Sequential edits to a nanobody against a lipoate–protein ligase from Candidatus Bathyarchaeota archaeon

The target is a lipoate–protein ligase from Candidatus Bathyarchaeota archaeon; the sequence shown may be one domain of it.

Target sequence: MERSADYKASGGKLVRIRLTEEAGHIRSVRITGDFFLIPEESVGKLEKMLEDTPLREQEIRLLVNRFYSATQAQGAGVTPDDFVKALLATREV

Starting nanobody, numbered sequentially along the chain shown: QVQLQESGGGLVQPGGSLRLSCAASGTIVGETAMGWYRQAPGKERELVASIDQGANTIYAESVEGRFTISRDNVKNTLYLQMNSLKPEDTAMYYCRDLFTASWGQGTQVTVSS

The predicted pose of the binder on its target:
Amino acid sequence: MERSADYKASGGKLVRIRLTEEAGHIRSVRITGDFFLIPEESVGKLEKMLEDTPLREQEIRLLVNRFYSATQAQGAGVTPDDFVKALLATREV
Amino acid sequence: QVQLQESGGGLVQPGGSLRLSCAASGTIVGETAMGWYRQAPGKERELVASIDQGANTIYAESVEGRFTISRDNVKNTLYLQMNSLKPEDTAMYYCRDLFTASWGQGTQVTVSS
Repeated sequence: MERSADYKASGGKLVRIRLTEEAGHIRSVRITGDFFLIPEESVGKLEKMLEDTPLREQEIRLLVNRFYSATQAQGAGVTPDDFVKALLATREV
Repeated sequence: QVQLQESGGGLVQPGGSLRLSCAASGTIVGETAMGWYRQAPGKERELVASIDQGANTIYAESVEGRFTISRDNVKNTLYLQMNSLKPEDTAMYYCRDLFTASWGQGTQVTVSS
């Protein structure tokens, strides 16, 4: 099942999510937008971490927080909460 | 290619303890974020604990204070010490390299009186 969301982060940047879901779990996800993440390649790590994850707030938030702490990623125009909310917005049509 | 092999599962009484091990190759456990997940029958797979390269740990609320994740960088092995086990801890436990999305085959933990 394919899901998508275009989410406006609190800093005004776009976070675009395109994912496939199977039985309530993320099979694949692509995260794009006009935000900046440093190092830039860090977004690919977040995408990989989210594979096989339930599309559920508590689990998503735990992994996004782990992503930031493990990669030391720094976002411009986007916060960890923005990614969580963008991912959860794919459940809404 | 990352390979992860879990061991240490088994049958244990409530209140008991187990120590799970995950032997890794193709990745260095001290240079990535590693995690333990579990999946009970009919339930979603959930993150139980993770440890990053700086040794910062995160635990699911349901296991905090009872489980301890650790690693041995010399043996390239990830551990999960599980104390005060409850029947609700019964699950297949998986080791994962979070940055490559690599999984082990799992080890069964059964907590039953």

Every structure and every outcome described here is computed by a structure prediction model, and no binding has been measured.

Trial 1 makes the edit p.Asn56Tyr in CDR2 of the starting design. Asn56 forms a hydrogen bond to the target's Arg66 through its own backbone. The variant comes out level with the start in the prediction, so Asn56 stays. Tyr56 keeps the same backbone hydrogen bond, which does not depend on the side chain; this may be why the added aromatic ring changes so little.

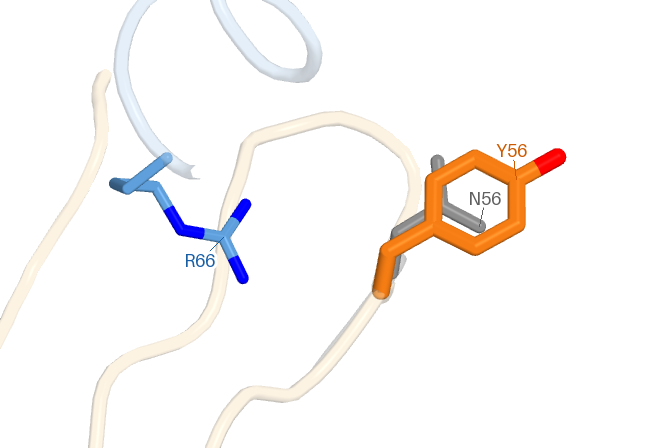
Close-up of p.Asn56Tyr beside target Arg66, with the old side chain in gray, the new one in orange and the target's residue in blue. In every panel, a dashed line is a polar contact in that particular model; the text goes by what most predictions agree on, which may be fewer bonds.

Trial 2 combines two CDR2 edits, p.Ser50Met and p.Ile58Tyr. In the starting design, Ser50 hydrogen-bonds to the target's Arg66, and Ile58 lies against that same arginine. The pair comes out far behind in the prediction and is dropped. The model no longer places the binder with confidence, so there are no new contacts to interpret. Methionine cannot replace serine's hydrogen bond, but the trial does not show which edit does the harm.

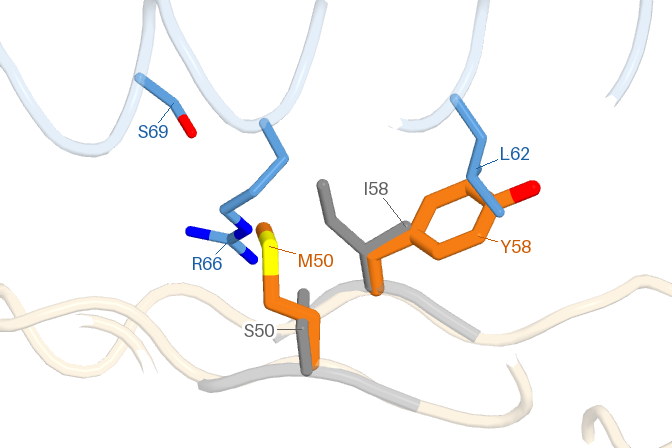
Close-up of p.Ser50Met and p.Ile58Tyr, laid onto the earlier design's pose, with target Leu62, Arg66 and Ser69.

Trial 3 pairs p.Ser50Gly in CDR2 with p.Arg96Lys in CDR3. Ser50 again offers its hydrogen bond to the target's Arg66, while the side chain of Arg96 hydrogen-bonds to the target's backbone at Met49 and Glu51. This variant, too, falls far behind in the prediction, and the starting design remains the reference. No reliable pose emerges. Glycine has no side chain to bond with, and lysine has fewer hydrogen-bonding groups than arginine, so either edit could plausibly contribute.

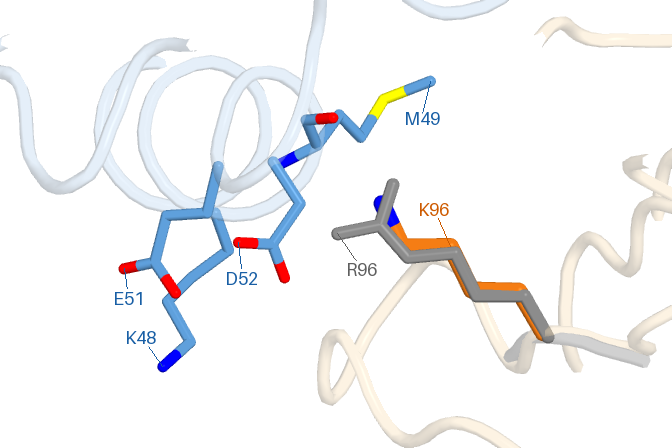
Close-up of p.Arg96Lys, laid onto the earlier design's pose, with target Lys48, Met49, Glu51 and Asp52.

Trial 4 joins p.Ser50Asp in CDR2 to p.Ala101Ser in CDR3. Before the edits, Ser50 hydrogen-bonds to the target's Arg66 and Ala101 rests against the target's Lys48. The double variant comes out far ahead in the prediction, and both edits are carried forward. Asp50 now forms a salt bridge with Arg66, and Ser101 touches Lys48 and Glu51, with a hydrogen bond to Glu51. Arg96 gains a hydrogen bond to the backbone of Lys48, although Glu44, Gln53 and Leu98 each lose a contact. An acid facing an arginine is a natural match in charge, but the two edits cannot be separated here.

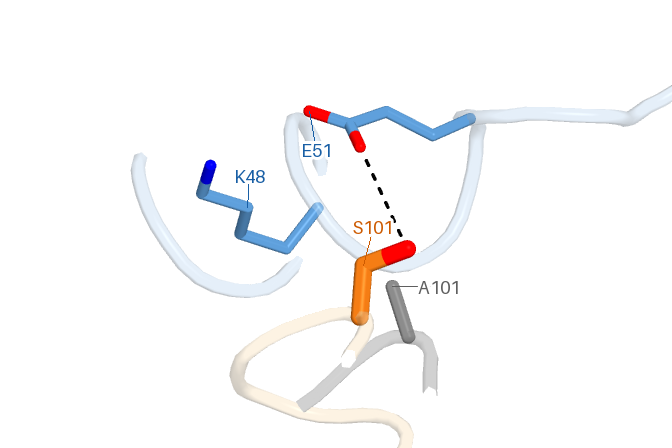
Close-up of p.Ala101Ser with target Lys48 and Glu51.

Trial 5 adds p.Ile58Val and p.Ser101Lys to the best design so far. Ile58 sits against the target's Arg66; Ser101 contacts Lys48 and Glu51 and hydrogen-bonds to the latter. The outcome is far behind in the prediction, and neither edit is kept. The binder's placement becomes uncertain. Lysine is much larger than serine and brings a positive charge close to the target's Lys48, a possible source of trouble, though the valine edit cannot be cleared.

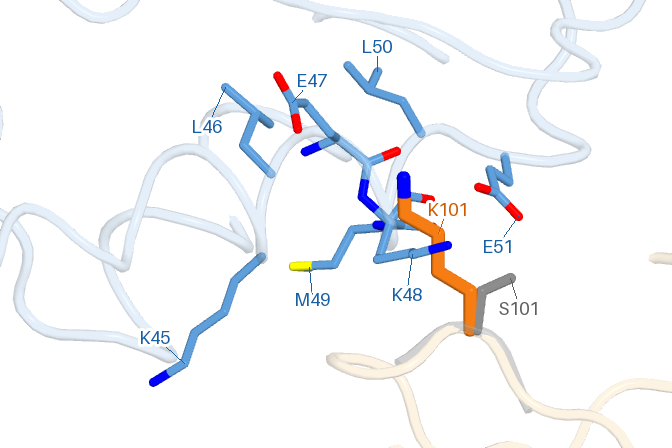
Close-up of p.Ser101Lys, laid onto the earlier design's pose, with target residues Lys45 to Glu51.

Trial 6 tests p.Ser101Arg alone, replacing the same small CDR3 residue and its contacts with the target's Lys48 and Glu51. Once more the variant lands far behind in the prediction, and Ser101 is retained. The model finds no trustworthy arrangement. Arginine shares lysine's length and positive charge, so either property may be unwelcome here.

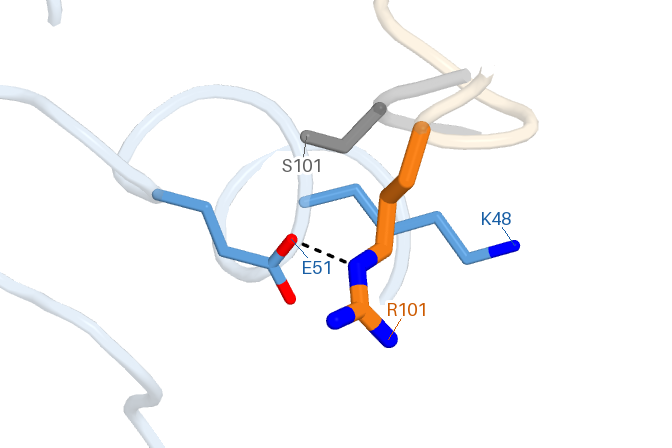
Close-up of p.Ser101Arg with target Lys48 and Glu51.

Trial 7 brings together p.Asp50Pro in CDR2 and p.Phe99Ile in CDR3. Asp50 holds its salt bridge with the target's Arg66, and Phe99 lies against Lys45, Met49, Ala70 and Thr71 of the target. The double variant comes out far behind in the prediction and goes no further. Its pose is not dependable. Proline removes the negative charge opposite Arg66, which may matter, but the isoleucine could also be responsible.

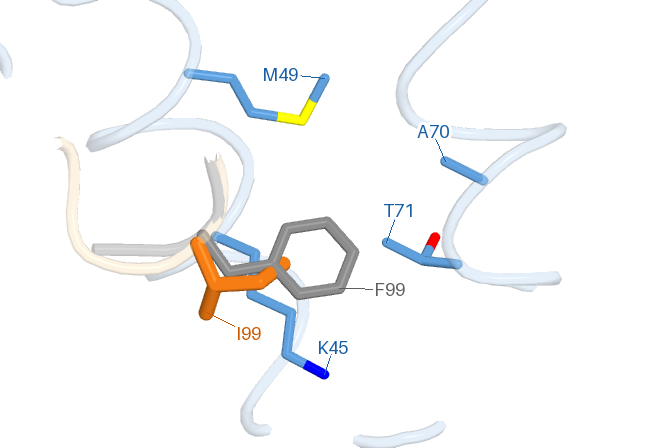
Close-up of p.Phe99Ile, laid onto the earlier design's pose, with target Lys45, Met49, Ala70 and Thr71.

Trial 8 makes the CDR2 edit p.Asp52Val. The binder's Asp52 contacts the target's Arg66 and Ala70 and forms a salt bridge with Arg66. The variant comes out ahead in the prediction, and Val52 joins the best design. It gives up the salt bridge but still rests on Ala70. With Asp50 still paired to Arg66, a second acid may be dispensable, and a nonpolar side chain suits the alanine.

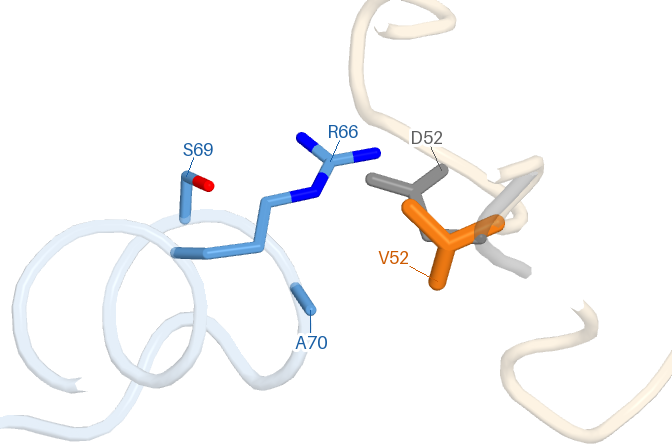
Close-up of p.Asp52Val with target Arg66, Ser69 and Ala70.

Trial 9 changes Phe99 in CDR3 with p.Phe99Leu. The phenylalanine covers the target's Lys45, Met49, Ala70 and Thr71. Leucine comes out about even in the prediction, so Phe99 remains. Leu99 keeps Lys45 and Met49 but loses Ala70 and Thr71. Elsewhere, Val52 gains contacts with Arg66 and Ser69, and Asn56 gains a hydrogen bond to Arg66; these gains may offset the loss.

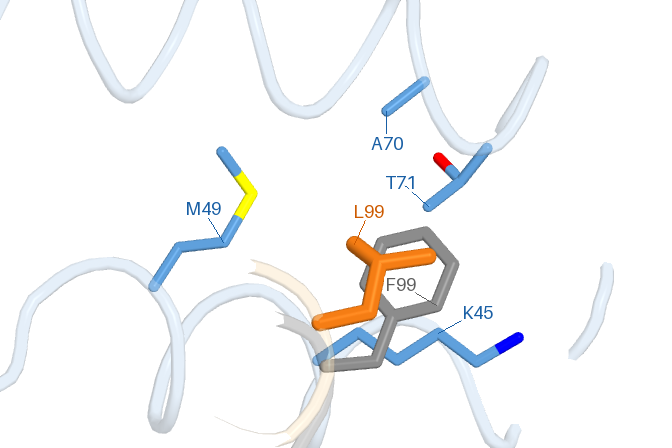
Close-up of p.Phe99Leu with target Lys45, Met49, Ala70 and Thr71.

Trial 10 makes the edit p.Thr57Pro in CDR2, where Thr57 has only a marginal contact with the target's Arg66. The prediction puts the variant on a par with the best design so far, which is left unchanged. Pro57 is just as peripheral, while Val52 picks up a contact with Arg66. A residue so lightly engaged probably has little influence on the interface.

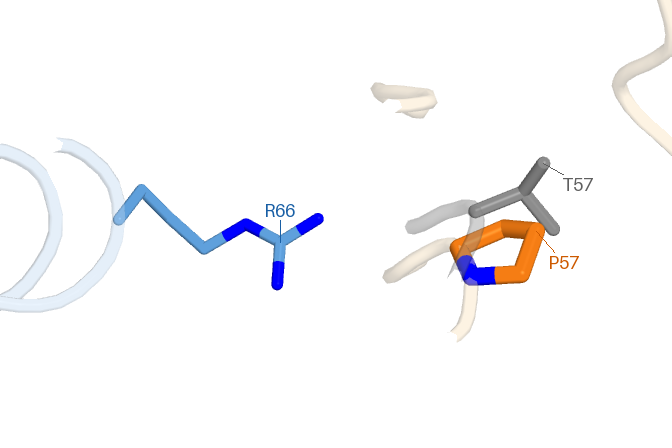
Close-up of p.Thr57Pro with target Arg66.

Trial 11 returns to CDR3 with p.Ser101Ile. Ser101 still touches the target's Lys48 and Glu51 and hydrogen-bonds to Glu51. Isoleucine comes out far behind in the prediction and is rejected. No pose can be relied on. Since isoleucine is uncharged, charge alone cannot account for the poor results with lysine, arginine and isoleucine; greater bulk is the feature all three share.

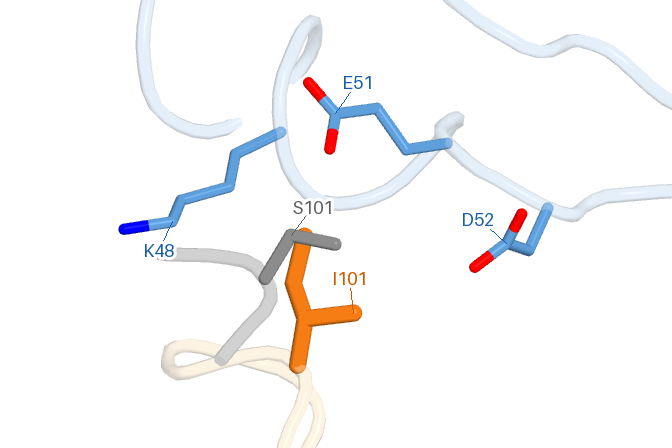
Close-up of p.Ser101Ile with target Lys48, Glu51 and Asp52.

Trial 12 is p.Asp50Ser, which restores the starting residue at this CDR2 position within the improved design. Asp50 forms a salt bridge with the target's Arg66. Serine comes out far behind in the prediction, and Asp50 stays. Ser50 does hydrogen-bond to Arg66, and Val52 and Asn56 both gain contacts with that arginine, yet these do not compensate. The lost negative charge is the likeliest reason.

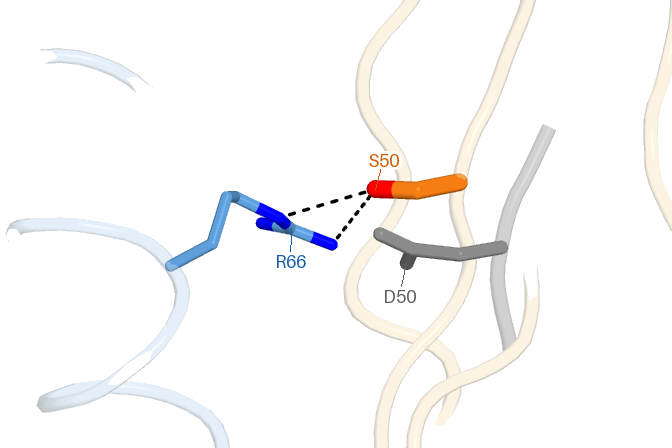
Close-up of p.Asp50Ser with target Arg66.

Trial 13 makes two CDR3 edits, p.Arg96Asp and p.Phe99Met. Arg96 reaches the target's backbone at Lys48, Met49 and Glu51 through side-chain hydrogen bonds, and Phe99 covers Lys45, Met49, Ala70 and Thr71. The pair falls far behind in the prediction and is set aside. The complex is not confidently placed. Aspartate is shorter than arginine and opposite in charge, so it is unlikely to replace those bonds, but methionine's share is unknown.

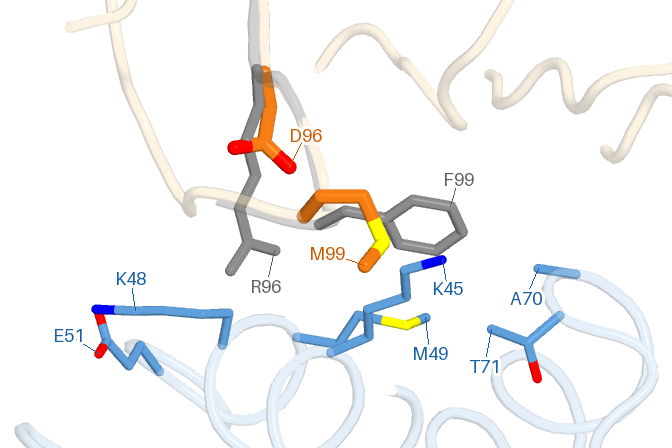
Close-up of p.Arg96Asp and p.Phe99Met, laid onto the earlier design's pose, with target Lys45, Lys48, Met49, Glu51, Ala70 and Thr71.

Trial 14 tests p.Phe99Ile by itself. The phenylalanine has the same four target neighbors: Lys45, Met49, Ala70 and Thr71. Isoleucine alone comes out far behind in the prediction, and Phe99 is kept. The model again lacks a confident pose. Leucine, equally nonpolar and similar in size, holds level here, so the difference may lie in side-chain shape, which the contacts cannot confirm.

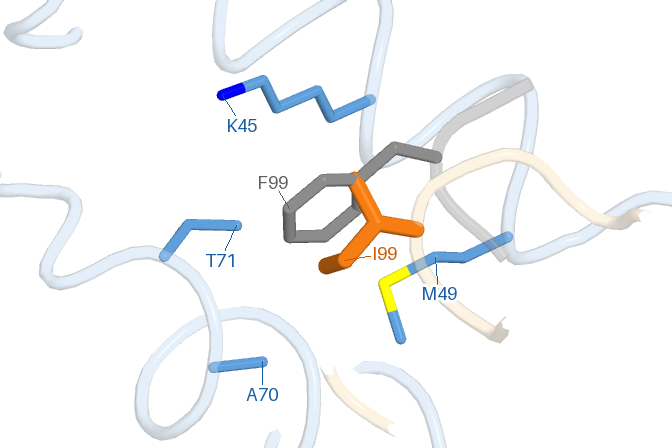
Close-up of p.Phe99Ile with target Lys45, Met49, Ala70 and Thr71.

Trial 15 is p.Ala55Gln in CDR2. Ala55 makes only slight contact with the target's Arg66 and Ser69. The variant comes out ahead in the prediction, and Gln55 is carried forward. The glutamine itself has no lasting contact with the target. Instead, Val52 reaches Ser69, Gln53 reaches Ala70, and Asn56 gains a hydrogen bond to Arg66. The benefit therefore seems indirect, and the contacts do not show how it arises.

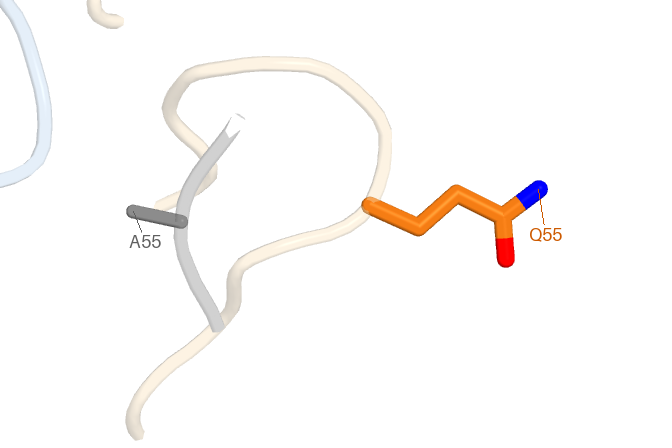
Close-up of p.Ala55Gln, with the old binder laid onto the new pose and no target residue close enough to be drawn.

Trial 16 makes the edit p.Asp50Asn, again at the CDR2 residue paired with the target's Arg66 by a salt bridge. Asparagine comes out far behind in the prediction, and the aspartate remains. The pose loses its certainty. Asparagine is nearly the same size as aspartate but carries no charge, which points to the charge as what matters.

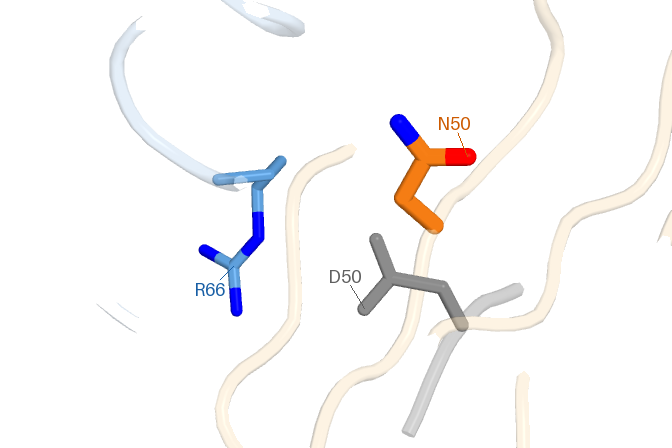
Close-up of p.Asp50Asn with target Arg66.

Trial 17 couples p.Asp50Glu in CDR2 with p.Leu98Ile in CDR3. Asp50 has its salt bridge with the target's Arg66, and Leu98 rests on the target's Met49. Together the edits come out far behind in the prediction, and neither is adopted. No firm pose results. Glutamate keeps the charge but is longer, so its fit may suffer; equally, the fault may lie with isoleucine.

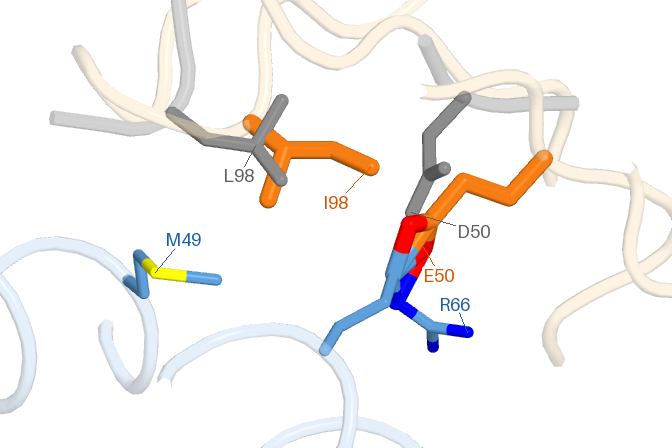
Close-up of p.Asp50Glu and p.Leu98Ile with target Met49 and Arg66.

Trial 18 is p.Ser101Ala, which restores the original CDR3 residue. Ser101 touches the target's Lys48 and Glu51 and hydrogen-bonds to Glu51. Alanine comes out about equal in the prediction, so the best design does not change. Ala101 keeps both neighbors but not the hydrogen bond, and Arg96 loses one to the backbone of Met49. Small size seems to matter more here than the hydroxyl.

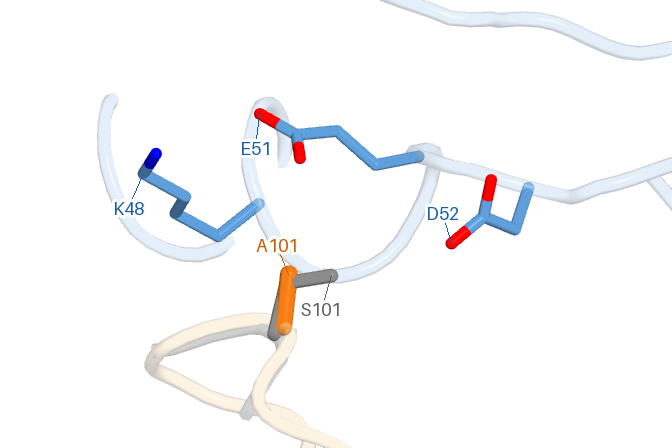
Close-up of p.Ser101Ala with target Lys48, Glu51 and Asp52.

The best design overall is the one from trial 15, carrying p.Ser50Asp, p.Asp52Val, p.Ala55Gln and p.Ala101Ser. It comes out far ahead of the start in the prediction, with a confidently modelled interface.

Final nanobody: QVQLQESGGGLVQPGGSLRLSCAASGTIVGETAMGWYRQAPGKERELVADIVQGQNTIYAESVEGRFTISRDNVKNTLYLQMNSLKPEDTAMYYCRDLFTSSWGQGTQVTVSS

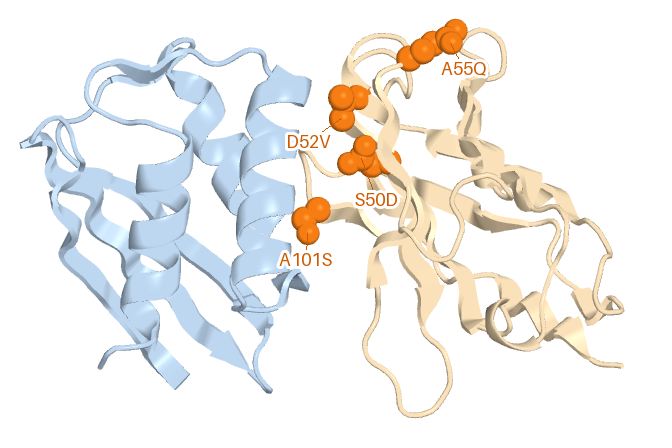
The whole final complex, with the target in pale blue, the binder in pale orange and the side chains that differ from the start as orange spheres.

What the predictions favor, above all, is an aspartate at position 50 facing the target's Arg66. Neutral serine and asparagine each fall far behind on their own, while glutamate was tried only alongside another edit and remains unresolved. Position 52 favors a nonpolar valine near Ala70 over a second acid. Position 101 wants a small residue beside Lys48 and Glu51: serine and alanine are about equal, while arginine and isoleucine fail alone and lysine fails in company.

Position 99 calls for a nonpolar side chain of the right shape against Lys45 and Met49. Phenylalanine and leucine both serve, isoleucine does not, and methionine is unproven. Arg96 is worth keeping for its hydrogen bonds to the target's backbone at Lys48, Met49 and Glu51, though its replacements were never tested alone. The same caution applies to Ile58, against Leu62 and Arg66, and to Leu98, on Met49. Glu44, which pairs with the target's Arg56, and Trp103, which contacts the target's Asp52, were never varied, so their importance is only suggested by their contacts.

Positions 56 and 57 tolerate the changes tried, and glutamine at 55 helps without a steady contact of its own. The things to avoid are losing the negative charge at 50, adding bulk at 101 and placing isoleucine at 99.